# Optimising an antibody interface on an acyl carrier protein

## The target and its site

The target was an acyl carrier protein from Actinomycetota, a small helical protein whose family carries growing acyl chains on a cofactor attached to a conserved serine. The binder was an antibody Fv, one heavy and one light variable domain. All structures discussed here were modelled, and every change in binding was a prediction, not a measurement. Residues are numbered sequentially along each chain, not by an antibody scheme.

Target sequence: MALSQADVLAGIKEIVEEVAGIPAASIELDKNFTEDLEVDSLSMVEVVVACEERFGVKIPDEKVTELATVGDAVNFIVNAAA

Starting design, heavy and light chains: VH: QVQLQQSGAELAKPGASVNLSCKASGYTSDNYVTHWVKQRPGQGLEWIGYILQRYGLVSYNQQFKDKATLTADKSSSTAYMQLSRLTYEDSSVYYCARHDKDTTDSSVRLDVWGTGTTVTVSS VL: DVLMTQIPLSLPVSLGDQASISCRSSQNLLPRRGNKHLEWYLQKPGQSPKLLIYKVSNRASGVPDRFSGSGSGTDFTLKISRVEAEDLGVYYCFQSATSTKTFGSGTKLEIK

Predicted complex (target, then binder):
Amino acid sequence: MALSQADVLAGIKEIVEEVAGIPAASIELDKNFTEDLEVDSLSMVEVVVACEERFGVKIPDEKVTELATVGDAVNFIVNAAA
Amino acid sequence: QVQLQQSGAELAKPGASVNLSCKASGYTSDNYVTHWVKQRPGQGLEWIGYILQRYGLVSYNQQFKDKATLTADKSSSTAYMQLSRLTYEDSSVYYCARHDKDTTDSSVRLDVWGTGTTVTVSS
Amino acid sequence: DVLMTQIPLSLPVSLGDQASISCRSSQNLLPRRGNKHLEWYLQKPGQSPKLLIYKVSNRASGVPDRFSGSGSGTDFTLKISRVEAEDLGVYYCFQSATSTKTFGSGTKLEIK
């Protein structure tokens, strides 16, 4: 099933809110996971795994360290699901 | 089963660096997290930081960020901690401890501990 | 950083007594994840710490049912219903709710 950016962003917001306790409303494409949202490394890995399960994609280990912003994650997931 | 083997005691002079190792055995994947903990003689436990073995990602207690450097060697299942610019206050037992990273559970349950490495800083 | 304060610092007991150890955090540990981020450890003399309780109230493998944990928010308690000689040592709470993980100050359980 093709995923839109809006669908992926909405899903990421829910996952990050549940994993890290960050209000979904404060999660925007330009936010950096660690610097702006204060998601630590353990939580970031948990978010990645939840995203793989939710969206049916695989996020390679080397990519985990490269997904700095929410927008980076959305773009990767939309492209991986295509 | 799962065991953490820590390197032997270190005797060092002020200003030097030491490298401590923590080798994991008996595990089935590289998806685990190695934590480091300091305990001064007769004192409590201080959390230093962790390294995610699989990813090489680290996190530090701010108080140890300029003291400790955490690395990992995936091929030997070994985590390392370098302590730099040693002072007498760095004389302690240093433990490594680990937990498996669960996809649905981010709680830190340190269920396997090494026996500790004693570092003595003296002139 | 989150401060974890334990009370008492020293707890002398007789064998068979109930013991209760408090741990208070300087901020709420359970905002969205429930009570997942609080553990208890026992360090017996001359030994490495051992996990007793994880996620506030779950006993680790091999831990006798006389140990129980409870609490929420900022206040957490470890209880030992009938203290045995093998329970001697220092008890630490540990929080992992924030990026800097923090051990409590420790409570030494001593047999009179």
């Amino acid at each position: 099933m093709a995923l839109s950016q809006a669908d992926v962003l909405a899903g990421i917001k829910e996952i990050v809110e549940e994993v890290a306790g960050i209000p979904a409303a404060s999660i925007e494409l330009d936010k950096n996971f660690t610097e702006d949202l204060e998601v630590d490394s353990l939580s970031m890995v948990e978010v990645v795994v939840a995203c793989e399960e939710r969206f049916g994609v695989k996020i390679p280990d080397e990519k985990v360290t490269e997904l700095a912003t929410v927008g980076d994650a959305v773009n990767f997931i939309v492209n991986a699901a295509a | 089963q799962v065991q953490l083997q820590q390197s032997g005691a270190e005797l060092a002079k002020p200003g030097a660096s030491v490298n401590l190792s923590c080798k994991a055995s008996g595990y089935t994947s590289d998806n685990y997290v190695t934590h480091w903990v300091k305990q001064r003689p007769g004192q409590g436990l201080e959390w230093i930081g962790y390294i995610l073995q699989r990813y090489g990602l680290v996190s530090y207690n701010q108080q140890f960020k300029d003291k400790a450097t955490l690395t990992a060697d995936k091929s030997s299942s070994t985590a390392y901690m370098q302590l730099s610019r040693l002072t007498y206050e760095d004389s302690s037992v240093y433990y490594c401890a680990r937990h498996d990273k669960d996809t649905t559970d981010s709680s830190v349950r340190l269920d396997v501990w090494g026996t500790g490495t004693t570092v003595t800083v003296s002139s | 950083d989150v401060l974890m304060t334990q009370i008492p610092l020293s707890l002398p007991v007789s064998l068979g007594d109930q013991a209760s150890i408090s741990c208070r955090s300087s901020q709420n540990l359970l905002p969205r994840r429930g009570n997942k981020h609080l553990e208890w450890y026992l360090q017996k003399p001359g030994q490495s710490p051992k996990l007793l309780i994880y996620k506030v109230s779950n006993r680790a493998s091999g831990v006798p049912d006389r140990f129980s944990g409870s609490g929420s928010g900022t206040d957490f308690t470890l209880k030992i219903s009938r203290v045995e000689a093998e329970d001697l040592g220092v008890y630490y709470c540990f929080q992992s709710a924030t990026s800097t993980k923090t051990f409590g100050s420790g409570t030494k359980l001593e047999i009179k």

The site was largely helical and mixed two kinds of surface. Target Leu42, Val45 and Val64 offered greasy patches, while Asp40, Glu46 and Asp61 surrounded them with negative charge. In the starting model, heavy Val33, Tyr50, Leu52, His99 and Lys101 all met target Leu42. Heavy Tyr55 sat beside Val45, Asp61 and Val64, next to heavy Arg54, which formed a salt bridge with Asp61. Heavy Ser106 hydrogen-bonded to Glu46. The light chain contributed basic residues: Arg32 paired with Glu17, Arg33 reached the backbone of Val19, and Lys101 paired with Asp40.

Each step below changed one or two residues of the working design, meaning the best-ranked design up to that point.

## 1. Heavy Y55R

The first mutation replaced heavy Tyr55, in CDR-H2, with arginine. The tyrosine ring had rested against target Val45, Asp61 and Val64, a surface part greasy and part acidic. The predicted effect was strongly negative, and the starting design remained the working design. The variant could not be placed reliably on the target, so its contacts cannot be described. A likely reason is that arginine, despite the nearby acid, was a poor substitute for an aromatic ring between two valines.

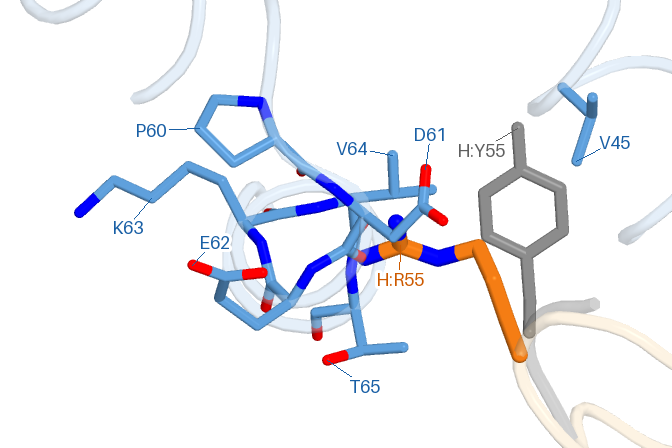
Heavy Y55R laid onto the earlier design's pose, with the old tyrosine in gray, the new arginine in orange and target residues including Val45, Asp61 and Val64 in blue. The close-ups each come from a single predicted structure, whose polar contacts are dashed; only those that persist from model to model count as bonds in the text.

## 2. Heavy K101F

Heavy Lys101, in CDR-H3, was changed to phenylalanine. The lysine had lain along target Leu42 and Val45, using its carbon chain rather than its charge. The mutation was predicted to be beneficial, and K101F was carried forward. Phenylalanine touched the same two residues. An aromatic side chain probably suits this greasy pair better than a charged one.

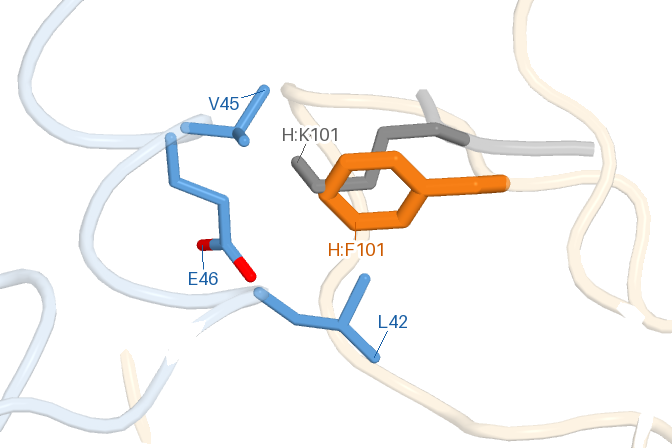
Heavy K101F, with target Leu42, Val45 and Glu46 drawn.

## 3. Heavy F101R

The same position was then changed from phenylalanine to arginine, restoring a positive charge where the ring had covered target Leu42 and Val45. Computed binding went down, and Phe101 was kept. The arginine held no steady contact with the target. Small gains appeared elsewhere: heavy Tyr50 hydrogen-bonded to the backbone of Ser41, Leu52 met Ser41, and His99 met Leu42. These evidently did not compensate, perhaps because the greasy contact at 101 had been lost.

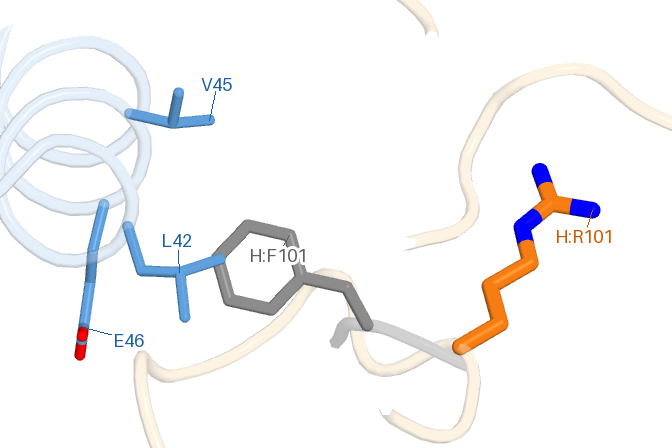
Heavy F101R, with target Leu42, Val45 and Glu46 drawn.

## 4. Heavy Y50R

Heavy Tyr50, in CDR-H2, was replaced by arginine. The tyrosine had covered target Ser41 and Leu42, and its side chain had hydrogen-bonded to the backbone of Leu42. The mutation was predicted to be strongly deleterious, so the working design was unchanged. Again the model gave no trustworthy placement for the variant. The inference is that a charged side chain was unwelcome against Leu42.

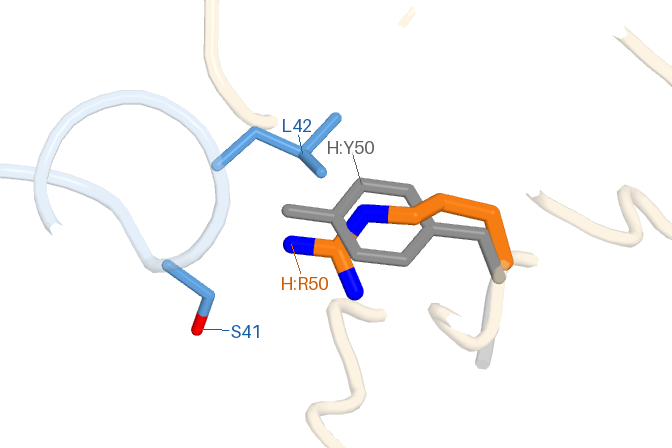
Heavy Y50R laid onto the earlier design's pose, with target Ser41 and Leu42 drawn.

## 5. Heavy Y50L/T103G

Two mutations were made together: heavy Tyr50 became leucine, and heavy Thr103, in CDR-H3, became glycine. Tyr50 had the contacts just described, while Thr103 had rested against target Val45. For the pair, the predicted effect was positive, and both mutations entered the working design. Leu50 still covered Leu42 but gave up the hydrogen bond and the contact with Ser41. Gly103 only grazed Val45, Glu46 and Val49. Heavy Val33 now met Leu42, and heavy Ser106 lay against Glu46. Leucine against leucine is a sensible greasy match, but this step alone cannot divide the benefit between the two changes.

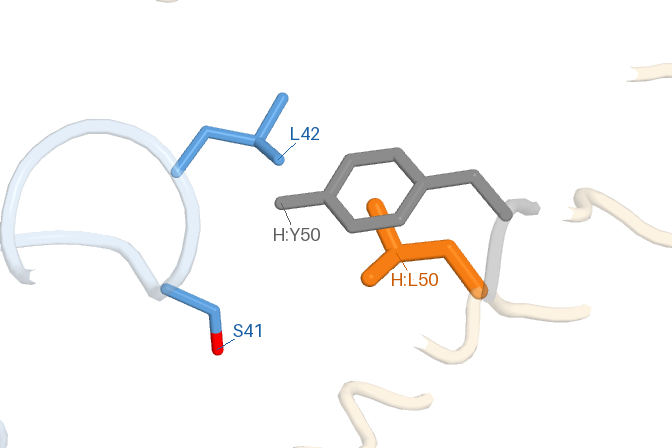
Heavy Y50L, from the double mutant, with target Ser41 and Leu42 drawn.

## 6. Heavy G103Y

Glycine 103 was next replaced by tyrosine, putting a large ring where there had been only light contact with target Val45, Glu46 and Val49. Computed binding went down, and Gly103 was retained. The tyrosine did gain contact with Val45 and Val49, but heavy Leu52 lost its contact with Leu42. The added bulk may have disturbed its surroundings, so that more local contact did not mean a better interface.

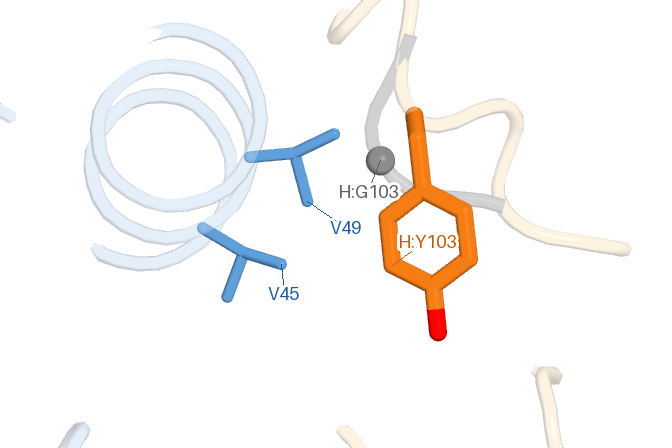
Heavy G103Y, with target Val45 and Val49 drawn.

## 7. Heavy L57I

Heavy Leu57, in CDR-H2, was changed to isoleucine, a side chain of equal size but different branching. The leucine had rested against target Thr65. This subtle mutation was predicted to be beneficial, and L57I joined the working design. Isoleucine kept the contact with Thr65. Elsewhere, heavy Ser106 gained a hydrogen bond to target Ser43, while heavy Leu52 lost its contact with Leu42. The contacts at position 57 itself do not explain the improvement; the new hydrogen bond may have contributed.

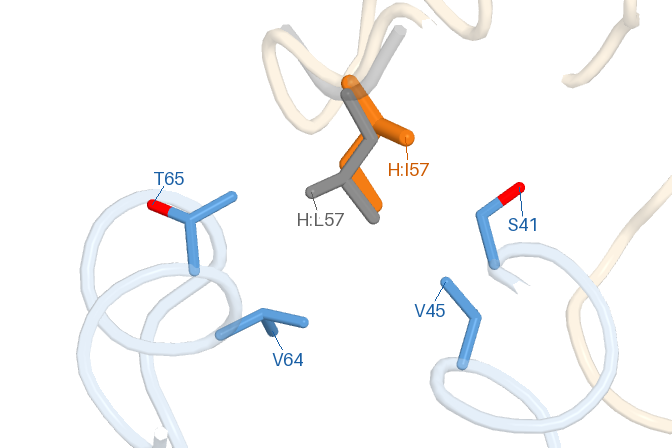
Heavy L57I, with target Ser41, Val45, Val64 and Thr65 drawn.

## 8. Heavy Y55L/S106G

Two positions changed at once: heavy Tyr55 became leucine, and heavy Ser106, in CDR-H3, became glycine. Tyr55 still covered target Val45, Asp61 and Val64. Ser106 touched Leu42, Ser43 and Glu46, hydrogen-bonded to Ser43 and Glu46, and made a further hydrogen bond to Glu46 through its own backbone. Together the mutations were predicted to be strongly deleterious, and neither was kept.

The binder shifted on the target. Leu55 kept Asp61 and Val64 but lost Val45, and Gly106 merely brushed Val19 and Glu46. Heavy Val33, Leu50 and Ile57 all lost their contacts. New polar links, from heavy Arg54 to Glu52 and the backbone of Ile59 and from heavy Lys74 to Asp61, did not make up for this. Losing the serine's side-chain hydrogen bonds may have mattered, but the two mutations cannot be separated.

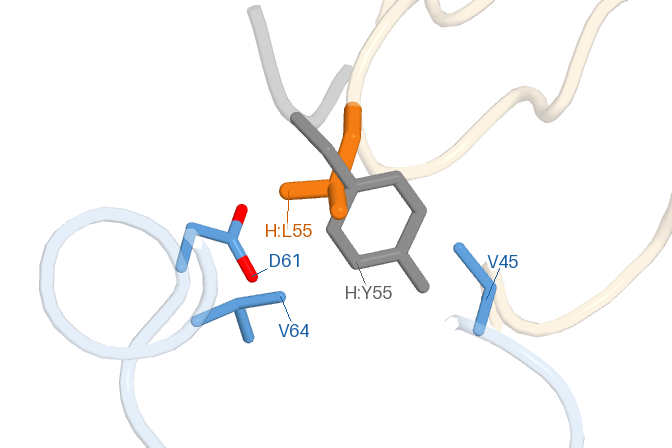
Heavy Y55L, from the double mutant, with target Val45, Asp61 and Val64 drawn.

## 9. Heavy L52F

Heavy Leu52, in CDR-H2, was changed to phenylalanine. In the working design the leucine only skimmed target Leu42 and Val45. The mutation was predicted to be neutral, and Leu52 stayed. Phenylalanine also made only slight contact, now with Leu42 alone, and heavy Ile57 lost its contact with Thr65. With so little contact before or after, a small effect is unsurprising.

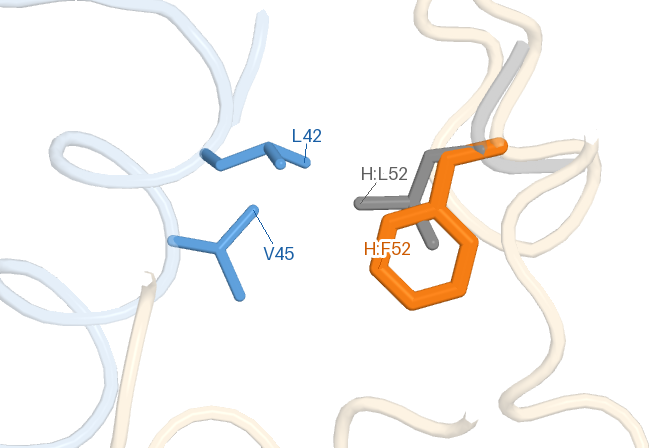
Heavy L52F, with target Leu42 and Val45 drawn.

## 10. Heavy L50Y

This mutation returned heavy position 50 to its original tyrosine, within a design that now carried Phe101, Gly103 and Ile57. Leu50 had been resting on target Leu42. The predicted effect was negative, and Leu50 was kept. The tyrosine also touched Leu42, so the listed contacts do not account for the loss. A purely greasy side chain may simply suit this spot better than one with a polar hydroxyl. The result also supports Y50L as a useful part of the earlier double mutation, at least in this later background.

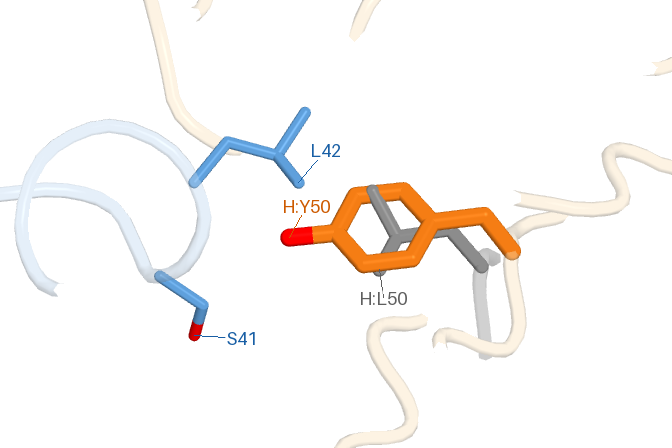
Heavy L50Y, with target Ser41 and Leu42 drawn.

## 11. Heavy Y55Q/G103D

Heavy Tyr55 was changed to glutamine and heavy Gly103 to aspartate. The tyrosine covered target Val45, Asp61 and Val64; the glycine grazed Val45, Glu46 and Val49. Computed binding went down sharply, and both original residues remained. Gln55 kept Val45 and Asp61 but lost Val64, Asp103 found no lasting contact, and light Arg33 moved off Val19. Bringing a negative charge near Glu46 was probably unfavourable, though the share of each mutation is unknown.

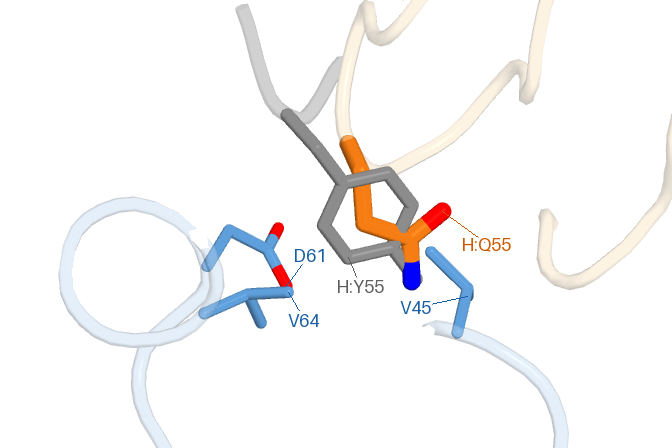
Heavy Y55Q, from the double mutant, with target Val45, Asp61 and Val64 drawn.

## 12. Heavy T104P

Heavy Thr104, in CDR-H3, was replaced by proline. The threonine had made only light contact with target Glu46 and Val49. The mutation was predicted to be deleterious, and Thr104 was retained. Proline made the same light contact, but heavy Ser106 lost its hydrogen bond to Ser43, and heavy Ile57 moved from Thr65 to Ser41. Proline stiffens a backbone, which may have disturbed the loop that positions Ser106.

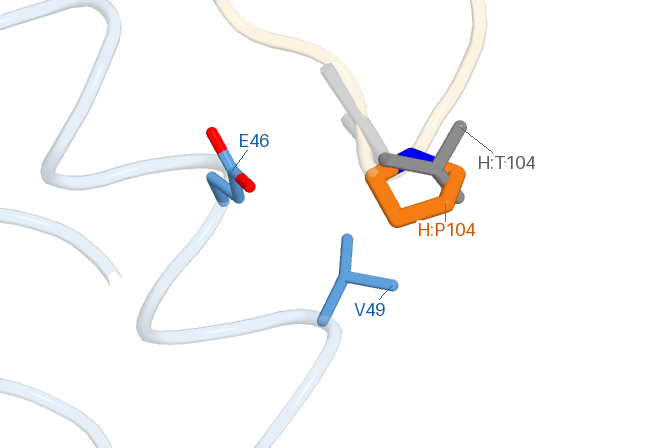
Heavy T104P, with target Glu46 and Val49 drawn.

## 13. Heavy F101W

Heavy Phe101 was enlarged to tryptophan, keeping its aromatic character. The phenylalanine had covered target Leu42 and Val45. The predicted effect was strongly negative, so Phe101 stayed. Tryptophan kept Val45 but lost Leu42, and light Arg33 lost its contact with Val19. The larger ring system was probably too big for the space that phenylalanine filled.

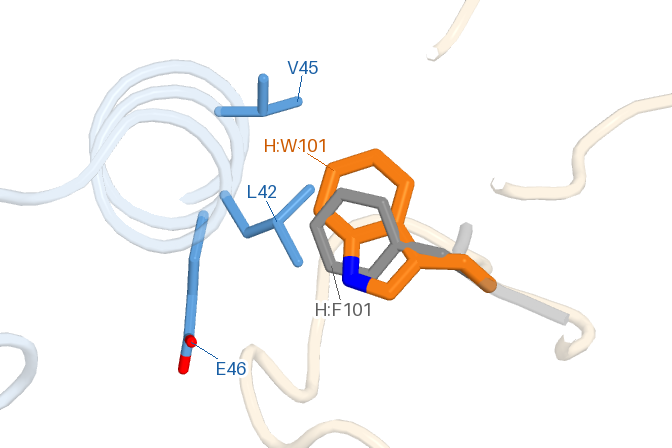
Heavy F101W, with target Leu42, Val45 and Glu46 drawn.

## 14. Heavy S106Y

Heavy Ser106 was changed to tyrosine, exchanging a small polar side chain for a large aromatic one. The serine had touched target Leu42, Ser43 and Glu46 and hydrogen-bonded to the latter two. Computed binding fell by a large margin, and Ser106 was kept. The whole pose shifted. Tyr106 lay against Glu18, Val19 and Glu46, without the serine's hydrogen bonds. Heavy Leu52 and His99 gained Leu42, but Val33 and Phe101 lost it; Phe101 turned to Glu46, and light Arg33 lost Val19. The likeliest reason is size: tyrosine could not occupy the serine's close position.

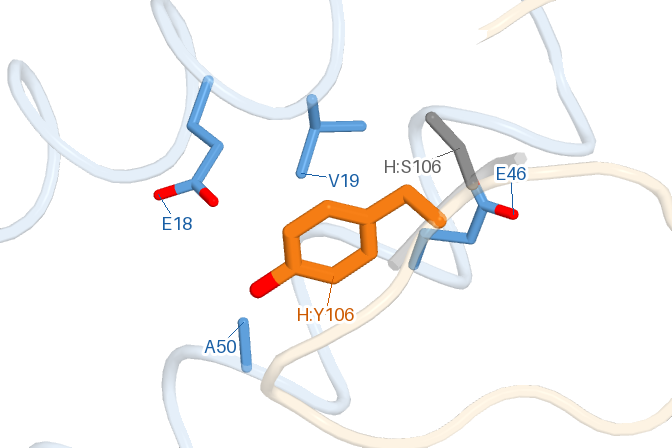
Heavy S106Y with the old binder laid onto the new pose, and target Glu18, Val19, Glu46 and Ala50 drawn.

## 15. Heavy V33L

Heavy Val33, in CDR-H1, was lengthened to leucine. The valine had rested on target Leu42. The mutation was predicted to be deleterious, and Val33 remained. Leucine still met Leu42, but heavy Ile57 moved from Thr65 to Ser41, and heavy Asp105 came close to Glu46, placing like charges together. The slightly larger side chain may have upset a close fit.

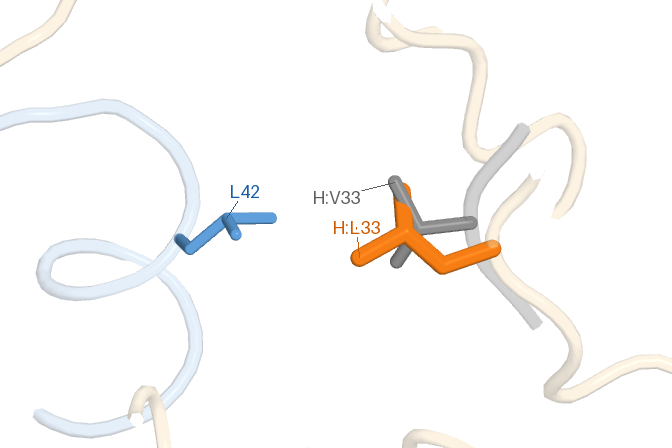
Heavy V33L, with target Leu42 drawn.

## 16. Heavy L50K

Heavy Leu50, resting on target Leu42, was changed to lysine, which brought a positive charge into a neighbourhood that also contains Asp40. The predicted effect was strongly negative, and Leu50 was kept. The model offered no dependable placement for the variant. The nearby acid evidently did not rescue it, probably because lysine is a poor match for Leu42.

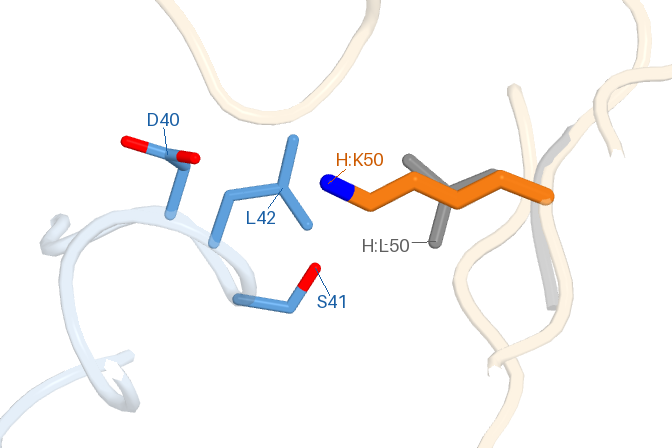
Heavy L50K laid onto the earlier design's pose, with target Asp40, Ser41 and Leu42 drawn.

## The final design

The best-ranked design was therefore the one reached at step 7, carrying heavy Y50L, L57I, K101F and T103G. Its predicted improvement over the starting design was large, and its interface was modelled with confidence.

Final design, heavy and light chains: VH: QVQLQQSGAELAKPGASVNLSCKASGYTSDNYVTHWVKQRPGQGLEWIGLILQRYGIVSYNQQFKDKATLTADKSSSTAYMQLSRLTYEDSSVYYCARHDFDGTDSSVRLDVWGTGTTVTVSS VL: DVLMTQIPLSLPVSLGDQASISCRSSQNLLPRRGNKHLEWYLQKPGQSPKLLIYKVSNRASGVPDRFSGSGSGTDFTLKISRVEAEDLGVYYCFQSATSTKTFGSGTKLEIK

Heavy Val33, Leu50 and Phe101 gathered on target Leu42, with Phe101 also reaching Val45. Heavy Tyr55 covered Val45, Asp61 and Val64, Arg54 held its salt bridge with Asp61, and Ile57 met Thr65. Heavy Ser106 hydrogen-bonded to Ser43 and Glu46. On the light chain, Arg32 hydrogen-bonded to the backbone of Glu38, Arg33 paired with Glu46, and Lys101 paired with Asp40.

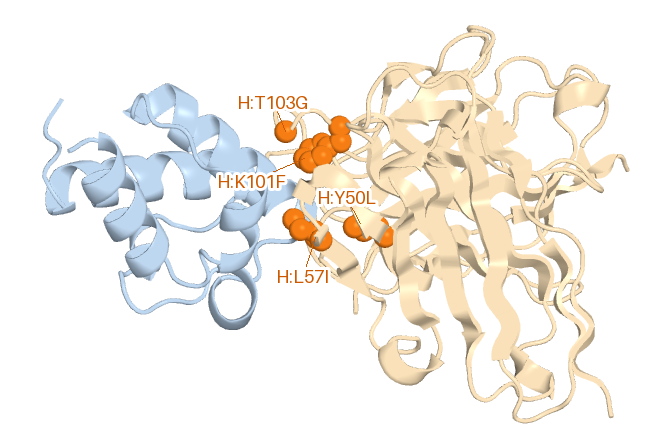
The whole final complex, with the target in pale blue, the binder in pale orange and the side chains that differ from the start as orange spheres.

## What this target wants from a binder

The predictions favor a compact greasy centre over target Leu42 and Val45. Heavy position 50 did best with leucine: tyrosine ranked lower, and arginine and lysine much lower. Heavy position 101 favored phenylalanine; lysine and arginine lacked its greasy ring, and tryptophan appeared too large. At heavy position 33, valine was preferred to the longer leucine.

Around that centre, size and polarity mattered. Heavy position 106 favored serine, small and able to hydrogen-bond to Ser43 and Glu46. Tyrosine there was strongly unfavorable, while glycine was tried only alongside another mutation. Heavy position 55 favored tyrosine. Arginine alone was strongly unfavorable, but leucine and glutamine were tested only in pairs, so their own effects remain uncertain.

Heavy position 103 seemed to favor glycine over tyrosine. Whether glycine itself improved on the original threonine was never isolated, and aspartate came only in a pair. Isoleucine was modestly different from leucine at position 57 yet preferred, for reasons the contacts leave unclear. Position 52 tolerated either leucine or phenylalanine, and proline at 104 was best avoided.

The acidic rim appears to suit basic partners such as heavy Arg54 and light Arg32, Arg33 and Lys101, although none of these was varied. Positive charge belongs at that rim, then, and not over Leu42. The broader lesson is that more contact was not always predicted to be better: large side chains at 101, 103 and 106 all ranked below smaller ones that left the neighbouring interactions in place.